The starting design is a 120-residue nanobody (VHH) that has no reliably predicted position on its target, a bacterial YCII-related domain-containing protein. Nothing here was measured: all structures and effects on binding come from computational prediction.

Target sequence: MKYLCQVWFDGTRLDAMTKEEKHRLDSDSLGYDRDLMASGHMIHAEALQSPSAAVTVRVRNGETAVTDGPFIETKEYLGGFILIDAKDLNDAIRVAAGIPLAKLGAIEVRPIYSFGLEL

Starting nanobody sequence: QVQLQESGGGLVQPGGSLRLSCAASGSDFSIYNMGWYRQAPGKQREQVATIKYLGYTYYADSVKGRFTISRDNAKNTVYLQMNSLKPEDTAVYYCNARSGGPFGSEDDSWGQGTQVTVSS

Modelled complex:
């Protein structure tokens, strides 16, 4: 079954980290992605740029509005995602708990909707 | 912190082939996005091909179907196979390493470059 692991950063904790600590976190996180490839869990993963690079688009009554920044202004922000193939939700939770950033933020695990087989 | 060394450049006739190599040292190669860039005299450096740490590839439209990027994590080496070379491919070719993580822009490494000249 497919699960989306959304990696949420705690901006306050990340702001307190040195460049060396962030580099090690990247190294550990990318090493874990390789482990997930080896175990057959990995489908796809991407790191996102900071929320300062985001834009929010709305359409209301045929009018397009574009504003700078993320949709929700919070201290936590979406820093990346890992799409996995896991046996079940318990397996997906076990995978998510191993993501190094789980200690510094949160991993939201969401099952992917299985399309087109039933109405 | 990653050191990069390109090799395999040279002079070749139009329609010929070259294989560039980039050897990496000083860090775990397998976590890096690797790339080949080129710069012709008086031009800006442009992306040619990229291979991500999970193996996904990107090619510039000008080289699609002629160039192939690959990596060998056991040898800490990335390759660029260049076929059907044209005079417009003449440039200095640079290897690039960038961490695949959210802080990867702080870890960019560049090689010193290798000259490729396509001329009769």
């Amino acid at each position: 079954m497919k699960y989306l692991c959304q990696v949420w950063f705690d901006g306050t904790r990340l702001d307190a980290m040195t460049k060396e600590e962030k580099h090690r976190l990247d190294s550990d996180s990318l090493g874990y992605d390789r482990d997930l490839m080896a175990s057959g869990h990995m489908i796809h993963a991407e790191a996102l740029q900071s929320p300062s690079a985001a834009v929010t688009v709305r359409v209301r009554n045929g009018e397009t509005a574009v504003t700078d920044g993320p949709f929700i202004e919070t201290k936590e922000y979406l820093g990346g995602f890992i799409l996995i193939d896991a046996k079940d939700l318990n397996d997906a939770i076990r995978v998510a708990a191993g993501i190094p950033l789980a200690k510094l933020g949160a991993i939201e695990v969401r099952p992917i909707y299985s399309f087109g087989l039933e109405l | 912190q990653v050191q990069l060394q390109e090799s395999g450049g040279g002079l070749v006739q139009p329609g010929g082939s070259l294989r560039l190599s980039c050897a990496a040292s000083g860090s775990d190669f397998s976590i890096y996005n690797m790339g080949w860039y080129r710069q012709a005299p008086g031009k800006q450096r442009e992306q040619v091909a990229t291979i991500k740490y999970l193996g996904y590839t990107y090619y510039a439209d000008s080289v699609k179907g002629r160039f192939t990027i690959s990596r060998d994590n056991a040898k800490n080496t990335v390759y660029l196979q260049m076929n059907s070379l044209k005079p417009e491919d003449t440039a200095v070719y640079y290897c690039n390493a960038r961490s695949g993580g959210p802080f990867g822009s702080e870890d960019d490494s560049w090689g010193q470059g290798t000259q490729v000249t396509v001329s009769s």

Residues are numbered sequentially along each chain, not by an antibody scheme. Every substitution is in the binder and is made on the reference, the best design up to that step. A variant is carried forward only if it becomes the new reference.

## Step 1

With Ile31→Asp + Phe103→Trp installed, the nanobody is predicted to be a far superior binder, and it becomes the reference. It now adopts a defined pose. Asp31 in CDR1 forms a salt bridge with target Arg34, hydrogen-bonds to Ser27 and rests against Leu30. Trp103 in CDR3 lies among target Phe9, Leu14, Lys22, Leu25 and Asp26, and makes a backbone hydrogen bond to Asp26. An acid suits the arginine and a broad ring suits this largely nonpolar patch, but their contributions cannot be separated.

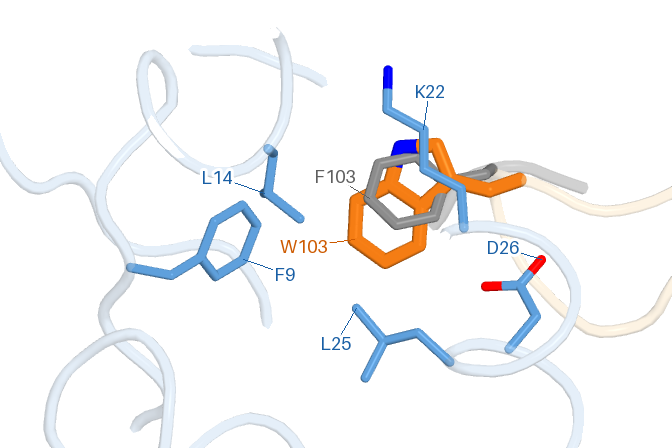
Phe103→Trp beside target Phe9, Leu14, Lys22, Leu25 and Asp26, with the old side chain gray, the new one orange and target residues blue. In every panel, a dashed line is a polar contact in that particular model; the text follows the consensus of the predictions, so the two can differ.

## Step 2

In terms of predicted binding, Ser30→Gln + Tyr56→His is neither a gain nor a loss. Gln30 touches target Arg34 and bonds to it through the backbone, as serine does. In CDR2, His56 only grazes target Ile43, losing the tyrosine's hydrogen bond to that residue's backbone. The bond therefore appears dispensable.

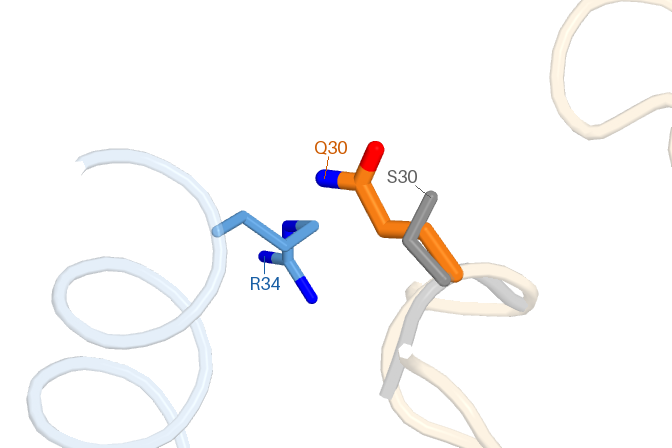
Ser30→Gln beside target Arg34.

## Step 3

With Lys52→His, affinity for the target is expected to decrease. Lys52 in CDR2 forms a salt bridge with target Glu46, whereas the shorter, mostly uncharged histidine makes only glancing contact with Ala45 and Glu46. Losing the charge pair without a replacement is the likely cost in this setting.

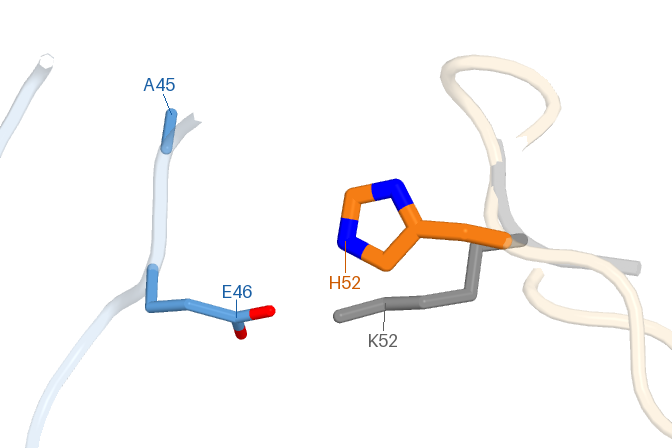
Lys52→His beside target Ala45 and Glu46.

## Step 4

For the Ser30→Gln variant, modelled binding is essentially unchanged. The contact and hydrogen bond with target Arg34 both persist. Because the bond uses the backbone, a longer neutral side chain plausibly makes little difference, and the reference keeps serine.

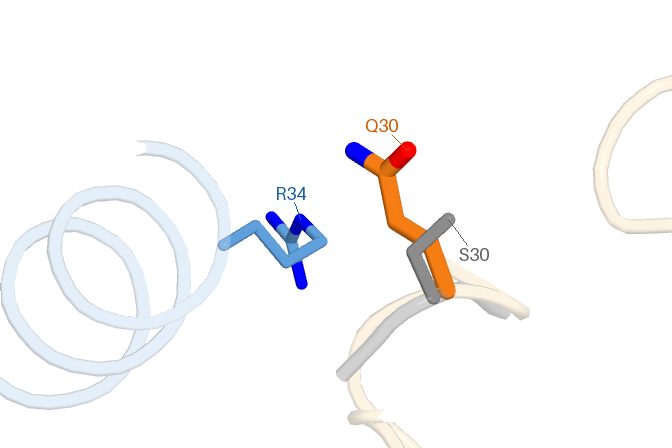
Ser30→Gln, made on its own, beside target Arg34.

## Step 5

The Ser30→Arg + Tyr53→Phe + Pro102→Ala + Gly104→Tyr variant is predicted to bind more weakly than the reference. Arg30 brings positive charge close to target Arg34. Phe53 still lies against target Leu30 and Asp33 but lacks the hydroxyl that bonds to Asp33, and binder Asp31 loses its bond to target Ser27.

Ala102 trades proline's contact with target Ala47 for a backbone bond to Asp26, while Tyr104 keeps its own backbone bond to Asp26 and reaches Lys19 and His23. Repulsion and lost hydrogen bonds may outweigh these additions, although no single cause is isolated.

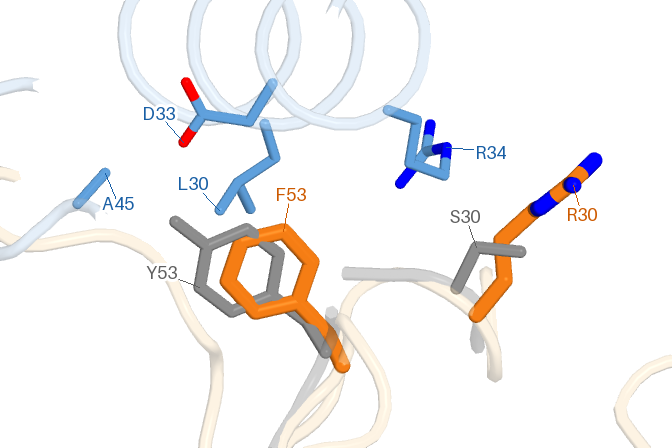
Tyr53→Phe and Ser30→Arg with target Leu30, Asp33, Arg34 and Ala45.

## Step 6

Tyr56→Ala strengthens predicted binding and enters the reference. Alanine gives up the hydrogen bond to the backbone of target Ile43 and makes no lasting contact of its own. The contacts do not explain the gain, though it agrees with the earlier sign that this bond is unnecessary.

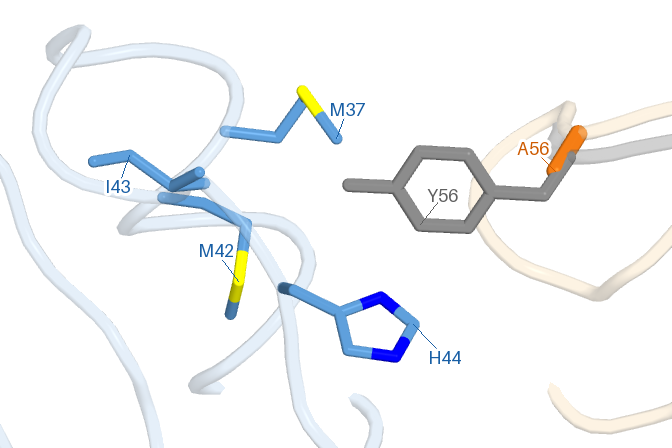
Tyr56→Ala near target Met37, Met42, Ile43 and His44.

## Step 7

With Ala56→Phe + Pro102→Phe installed, the design is expected to be an inferior binder. Phe56 gains contact with target His44. Phe102 leaves target Ala47 for Phe9, Tyr77 and Gly79 and adds a backbone bond to Asp26. Meanwhile, binder Trp103 loses contact with target Leu101, so the new ring may be disturbing its neighbor. More contacts do not by themselves make a better design.

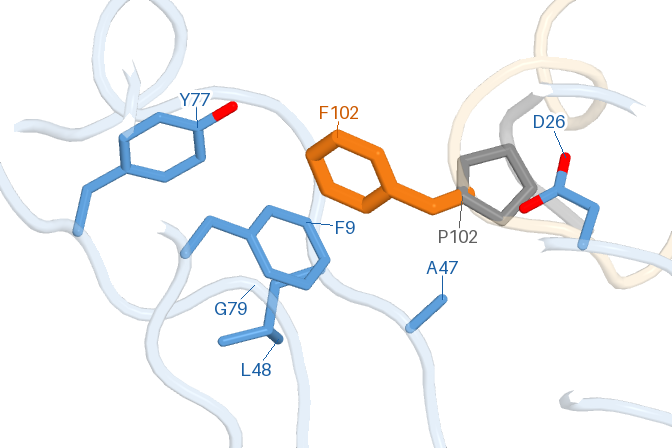
Pro102→Phe among target Phe9, Asp26, Ala47, Leu48, Tyr77 and Gly79.

## Step 8

In terms of predicted binding, Gly100→Lys + Gly101→His is a large step backward, leaving no dependable pose. In the reference, both CDR3 glycines skim target Leu30, and Gly101 also brushes Asp26. Such light contact need not mean spare room: one or both glycines may let the loop bend or pass close to the target helix.

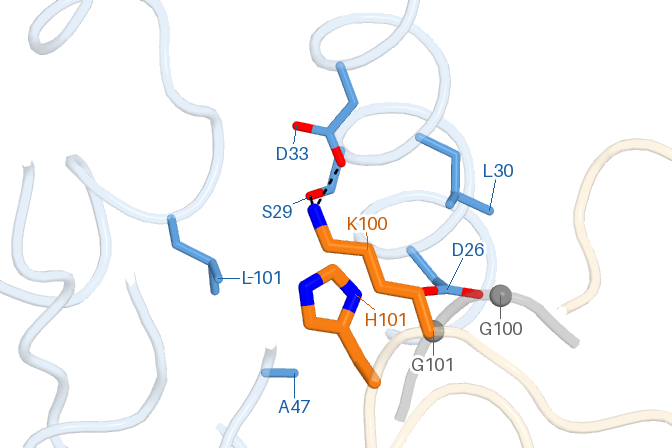
Gly100→Lys and Gly101→His near target Asp26, Leu30, Asp33 and Ala47.

## Step 9

With Leu54→Ile + Gly100→Leu, computed affinity falls sharply and the complex is no longer well defined. In the reference, Leu54 in CDR2 nestles against target Asp33, Arg34, Met37 and Met42. Isoleucine is equally hydrophobic but branches closer to the backbone, while leucine at 100 adds bulk where there was none. Either could spoil the fit.

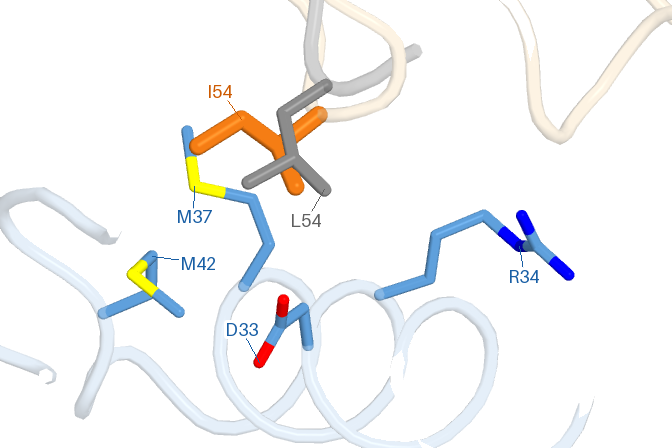
Leu54→Ile beside target Asp33, Arg34, Met37 and Met42.

## Step 10

For the Leu54→Arg + Gly100→Arg + Gly101→Asp + Gly104→Leu variant, predicted binding deteriorates greatly, and the binder cannot be placed with confidence. Arg54 puts a positive charge into a site bordered by target methionines and Arg34. The loop also loses its glycines at 100, 101 and 104, the last of which makes a backbone bond to target Asp26 in the reference. Any of these changes could contribute.

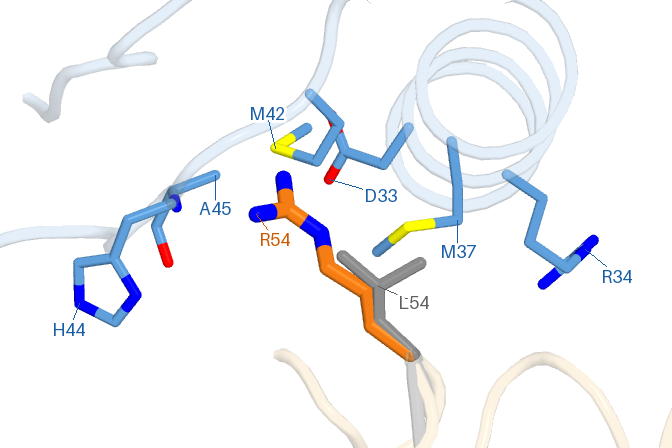
Leu54→Arg, with the variant laid onto the earlier design's pose, near target Asp33, Arg34, Met37 and Met42.

## Step 11

The Asp31→Tyr + Tyr53→Glu variant is modelled as binding far more weakly than the reference, with no settled pose. Tyr31 cannot reproduce the salt bridge to target Arg34. Glu53 replaces a ring that lies on target Leu30 and bonds to Asp33 with an acid likely to repel that aspartate. Both changes look chemically mismatched, but their shares of the loss are unknown.

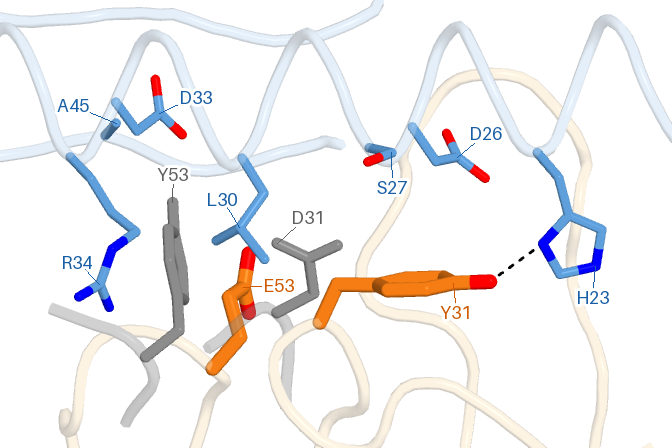
Asp31→Tyr and Tyr53→Glu near target Ser27, Leu30, Asp33 and Arg34.

## Step 12

Lys52→His + Ala56→Phe + Pro102→Phe + Ser105→Gly strengthens predicted binding, and the variant becomes the reference. In place of the lysine's salt bridge, His52 hydrogen-bonds to target Glu46 and the backbone of Ala45. Phe56 gains contact with target Ile43 and His44. Phe102 exchanges target Ala47 for the largely nonpolar surface of Phe9, Leu48, Tyr77 and Gly79, with a backbone bond to Asp26. Binder Asp31 loses its bond to target Ser27.

His52 and the phenylalanine pair were unfavorable in steps 3 and 7, so context matters. Neither serine nor glycine at 105 holds a contact with the target. Glycine may free CDR3 to seat differently, or the other substitutions may assist one another; no variant distinguishes these possibilities.

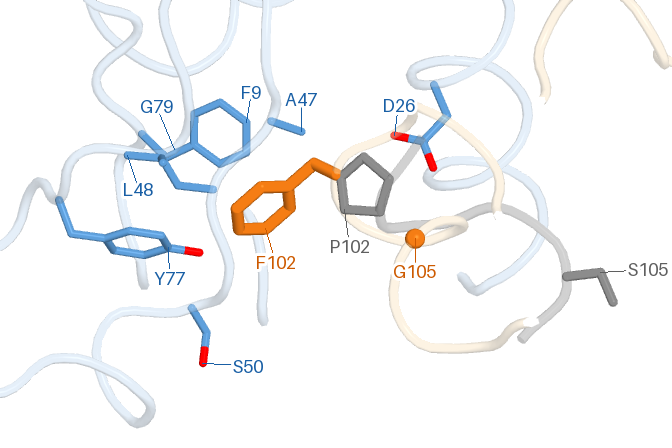
Pro102→Phe and Ser105→Gly with target Phe9, Asp26, Leu48, Tyr77 and Gly79.

## Step 13

With Gly101→Ala installed, the nanobody is predicted to be a far inferior binder. Glycine only skims target Asp26, Leu30 and Ala47, whereas alanine presses against Asp26. Binder Phe102 gains target Leu101 but loses Leu48 and its backbone bond to Asp26, and binder His52 loses its bond to target Glu46. Even a methyl group seems enough to displace the loop.

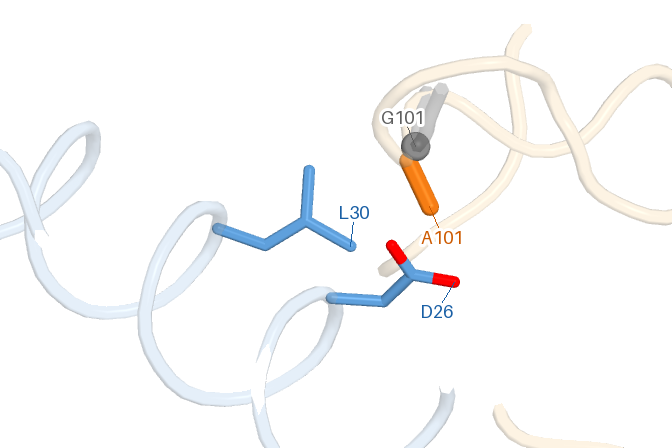
Gly101→Ala beside target Asp26 and Leu30.

## Step 14

In terms of modelled binding, Gly104→Ile is a major setback. The backbone bond to target Asp26 disappears, and isoleucine finds no stable partner. Binder Phe102 shifts from target Leu48 and Tyr77 toward Ala47 and Gly80, while binder His52 loses its bond to target Glu46. Tyr104 kept the Asp26 bond in step 5, so isoleucine's branching near the backbone may matter more than its size.

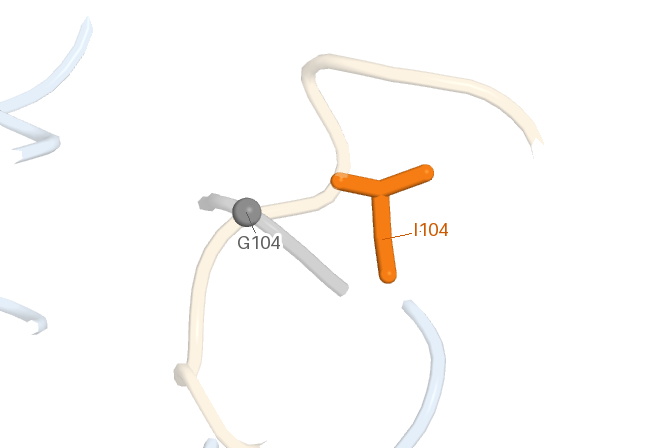
Gly104→Ile, with the old binder laid onto the new pose and no target residue close enough to be drawn.

## Step 15

With Tyr53→Asn, affinity is expected to drop steeply. Asparagine hardly reaches target Leu30 and loses both the contact and the hydrogen bond with Asp33. Binder Phe56 gains target Met37, but binder Phe102 loses target Leu48 and Tyr77. A small polar group apparently cannot stand in for the ring and its hydroxyl.

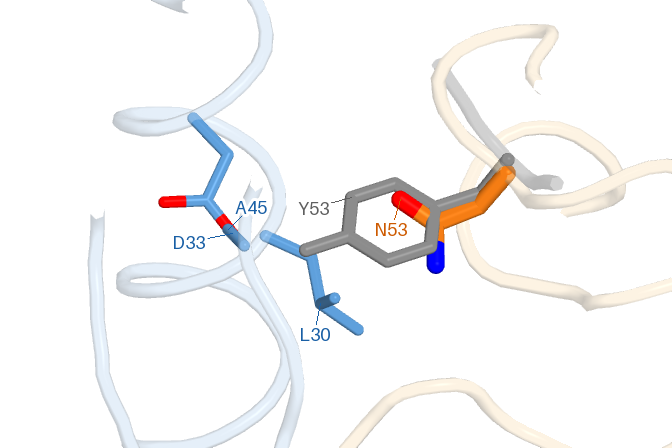
Tyr53→Asn beside target Leu30, Asp33 and Ala45.

## Step 16

For the Tyr53→Phe + Gly101→Leu variant, predicted binding deteriorates severely, and no credible pose remains. Phenylalanine removes the hydroxyl that bonds to target Asp33, and leucine adds bulk where glycine passes close to Asp26 and Leu30. Given the result with alanine, position 101 could account for much of the loss.

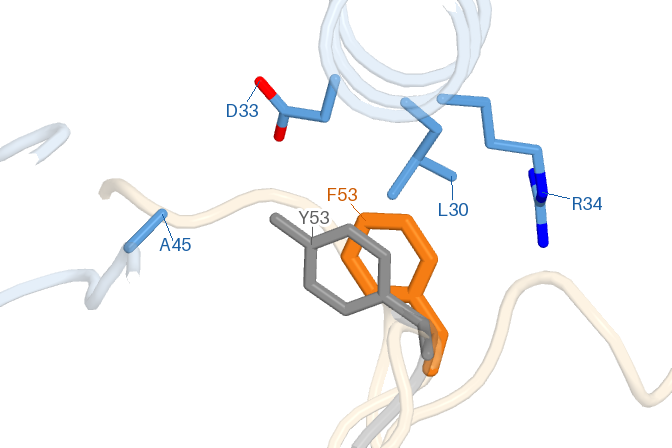
Tyr53→Phe with target Leu30, Asp33, Arg34 and Ala45.

## Step 17

The Tyr53→Phe variant is computed to bind more weakly than the reference. The ring stays against target Leu30 and Asp33, and only the hydrogen bond to Asp33 is lost, which suggests that the hydroxyl itself contributes. The milder loss here also implicates binder Leu101 in the preceding result.

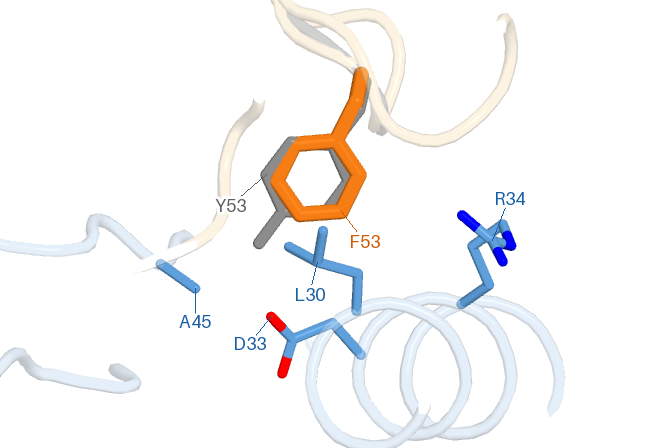
Tyr53→Phe, made on its own, beside target Leu30, Asp33, Arg34 and Ala45.

## Step 18

Gly101→Arg greatly weakens predicted binding. Arginine lies against target Asp26 and forms a salt bridge with it, yet the losses seen with alanine recur: binder Phe102 loses target Leu48 and its backbone bond to Asp26, and binder His52 loses its bond to target Glu46. Phe102 picks up target Ala47 and Leu101 instead. A favorable charge pair does not seem to repay the disturbance to the loop.

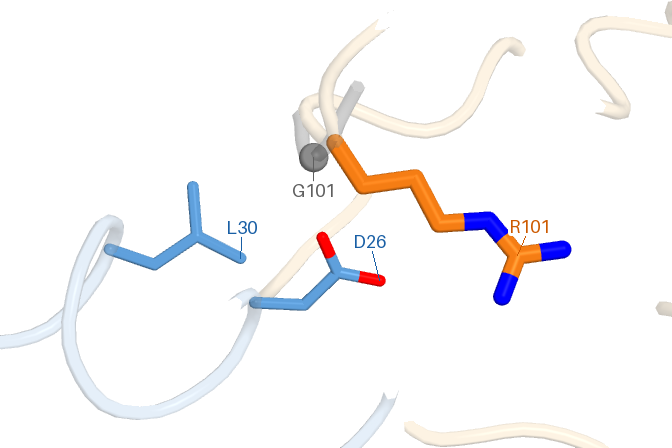
Gly101→Arg beside target Asp26 and Leu30.

## Step 19

With Tyr53→Trp installed, the design is expected to be a much poorer binder. Tryptophan keeps target Leu30 and reaches Ala45, but loses the contact and hydrogen bond with Asp33. Binder Phe56 gains target Met37, as it does with Asn53. The larger ring probably cannot sit as tyrosine does or offer a donor in the same place.

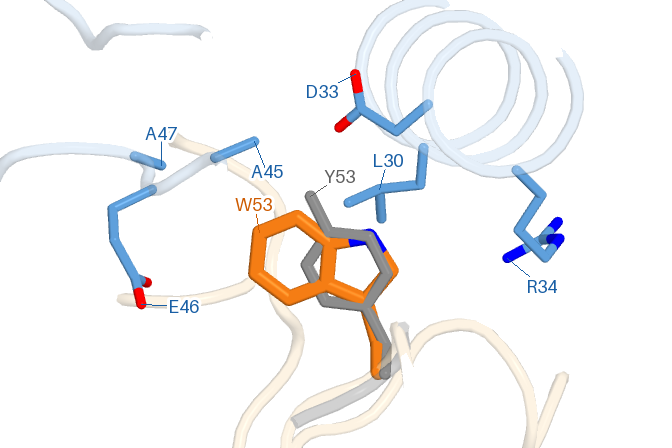
Tyr53→Trp near target Leu30, Asp33, Ala45 and Glu46.

## The final design and what the target favors

The best design overall is the reference from step 12. It carries Ile31→Asp + Lys52→His + Tyr56→Phe + Pro102→Phe + Phe103→Trp + Ser105→Gly, has a confidently modelled interface and is predicted to bind far better than the starting design.

Final sequence: QVQLQESGGGLVQPGGSLRLSCAASGSDFSDYNMGWYRQAPGKQREQVATIHYLGFTYYADSVKGRFTISRDNAKNTVYLQMNSLKPEDTAVYYCNARSGGFWGGEDDSWGQGTQVTVSS

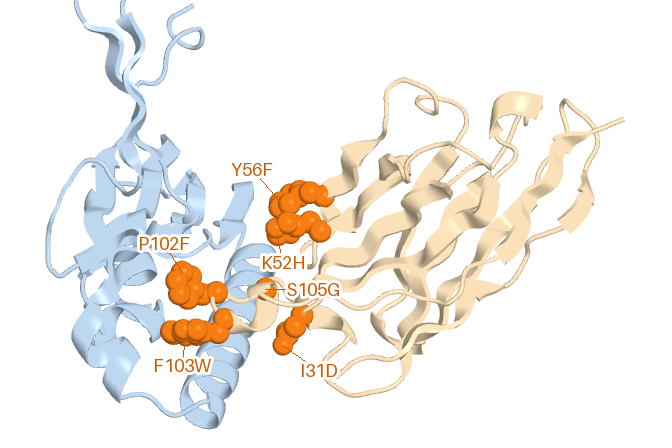
The whole final complex, with the target pale blue, the binder pale orange and side chains that differ from the start shown as orange spheres.

In CDR3, the predictions favor aromatic residues flanked by glycines. Phe102 covers target Phe9, Leu48, Tyr77 and Gly79, and Trp103 lies against target Leu14, Lys22, Leu25, Asp26 and Leu101. Binder residues 102 to 104 all make backbone bonds to target Asp26. Glycine is preferred at 101 and 104, and perhaps at 100, which was changed only in combination.

In CDR1 and CDR2, the favored design sets Asp31 against target Arg34, hydrophobic Leu54 against target Met37 and Met42, and Tyr53 on target Leu30 with its hydroxyl bonded to Asp33. Tyrosine outperforms every replacement tried at 53. Position 52 favors a polar partner for target Glu46, although histidine there, like phenylalanine at 56 and 102, is favored only in the combination that includes Gly105. Position 30 accepts serine or glutamine.

The predictions argue against any side chain at binder position 101, isoleucine at 104, or loss of the ring or hydroxyl at 53. More tentatively, they disfavor placing like charges beside target Arg34 or Asp33.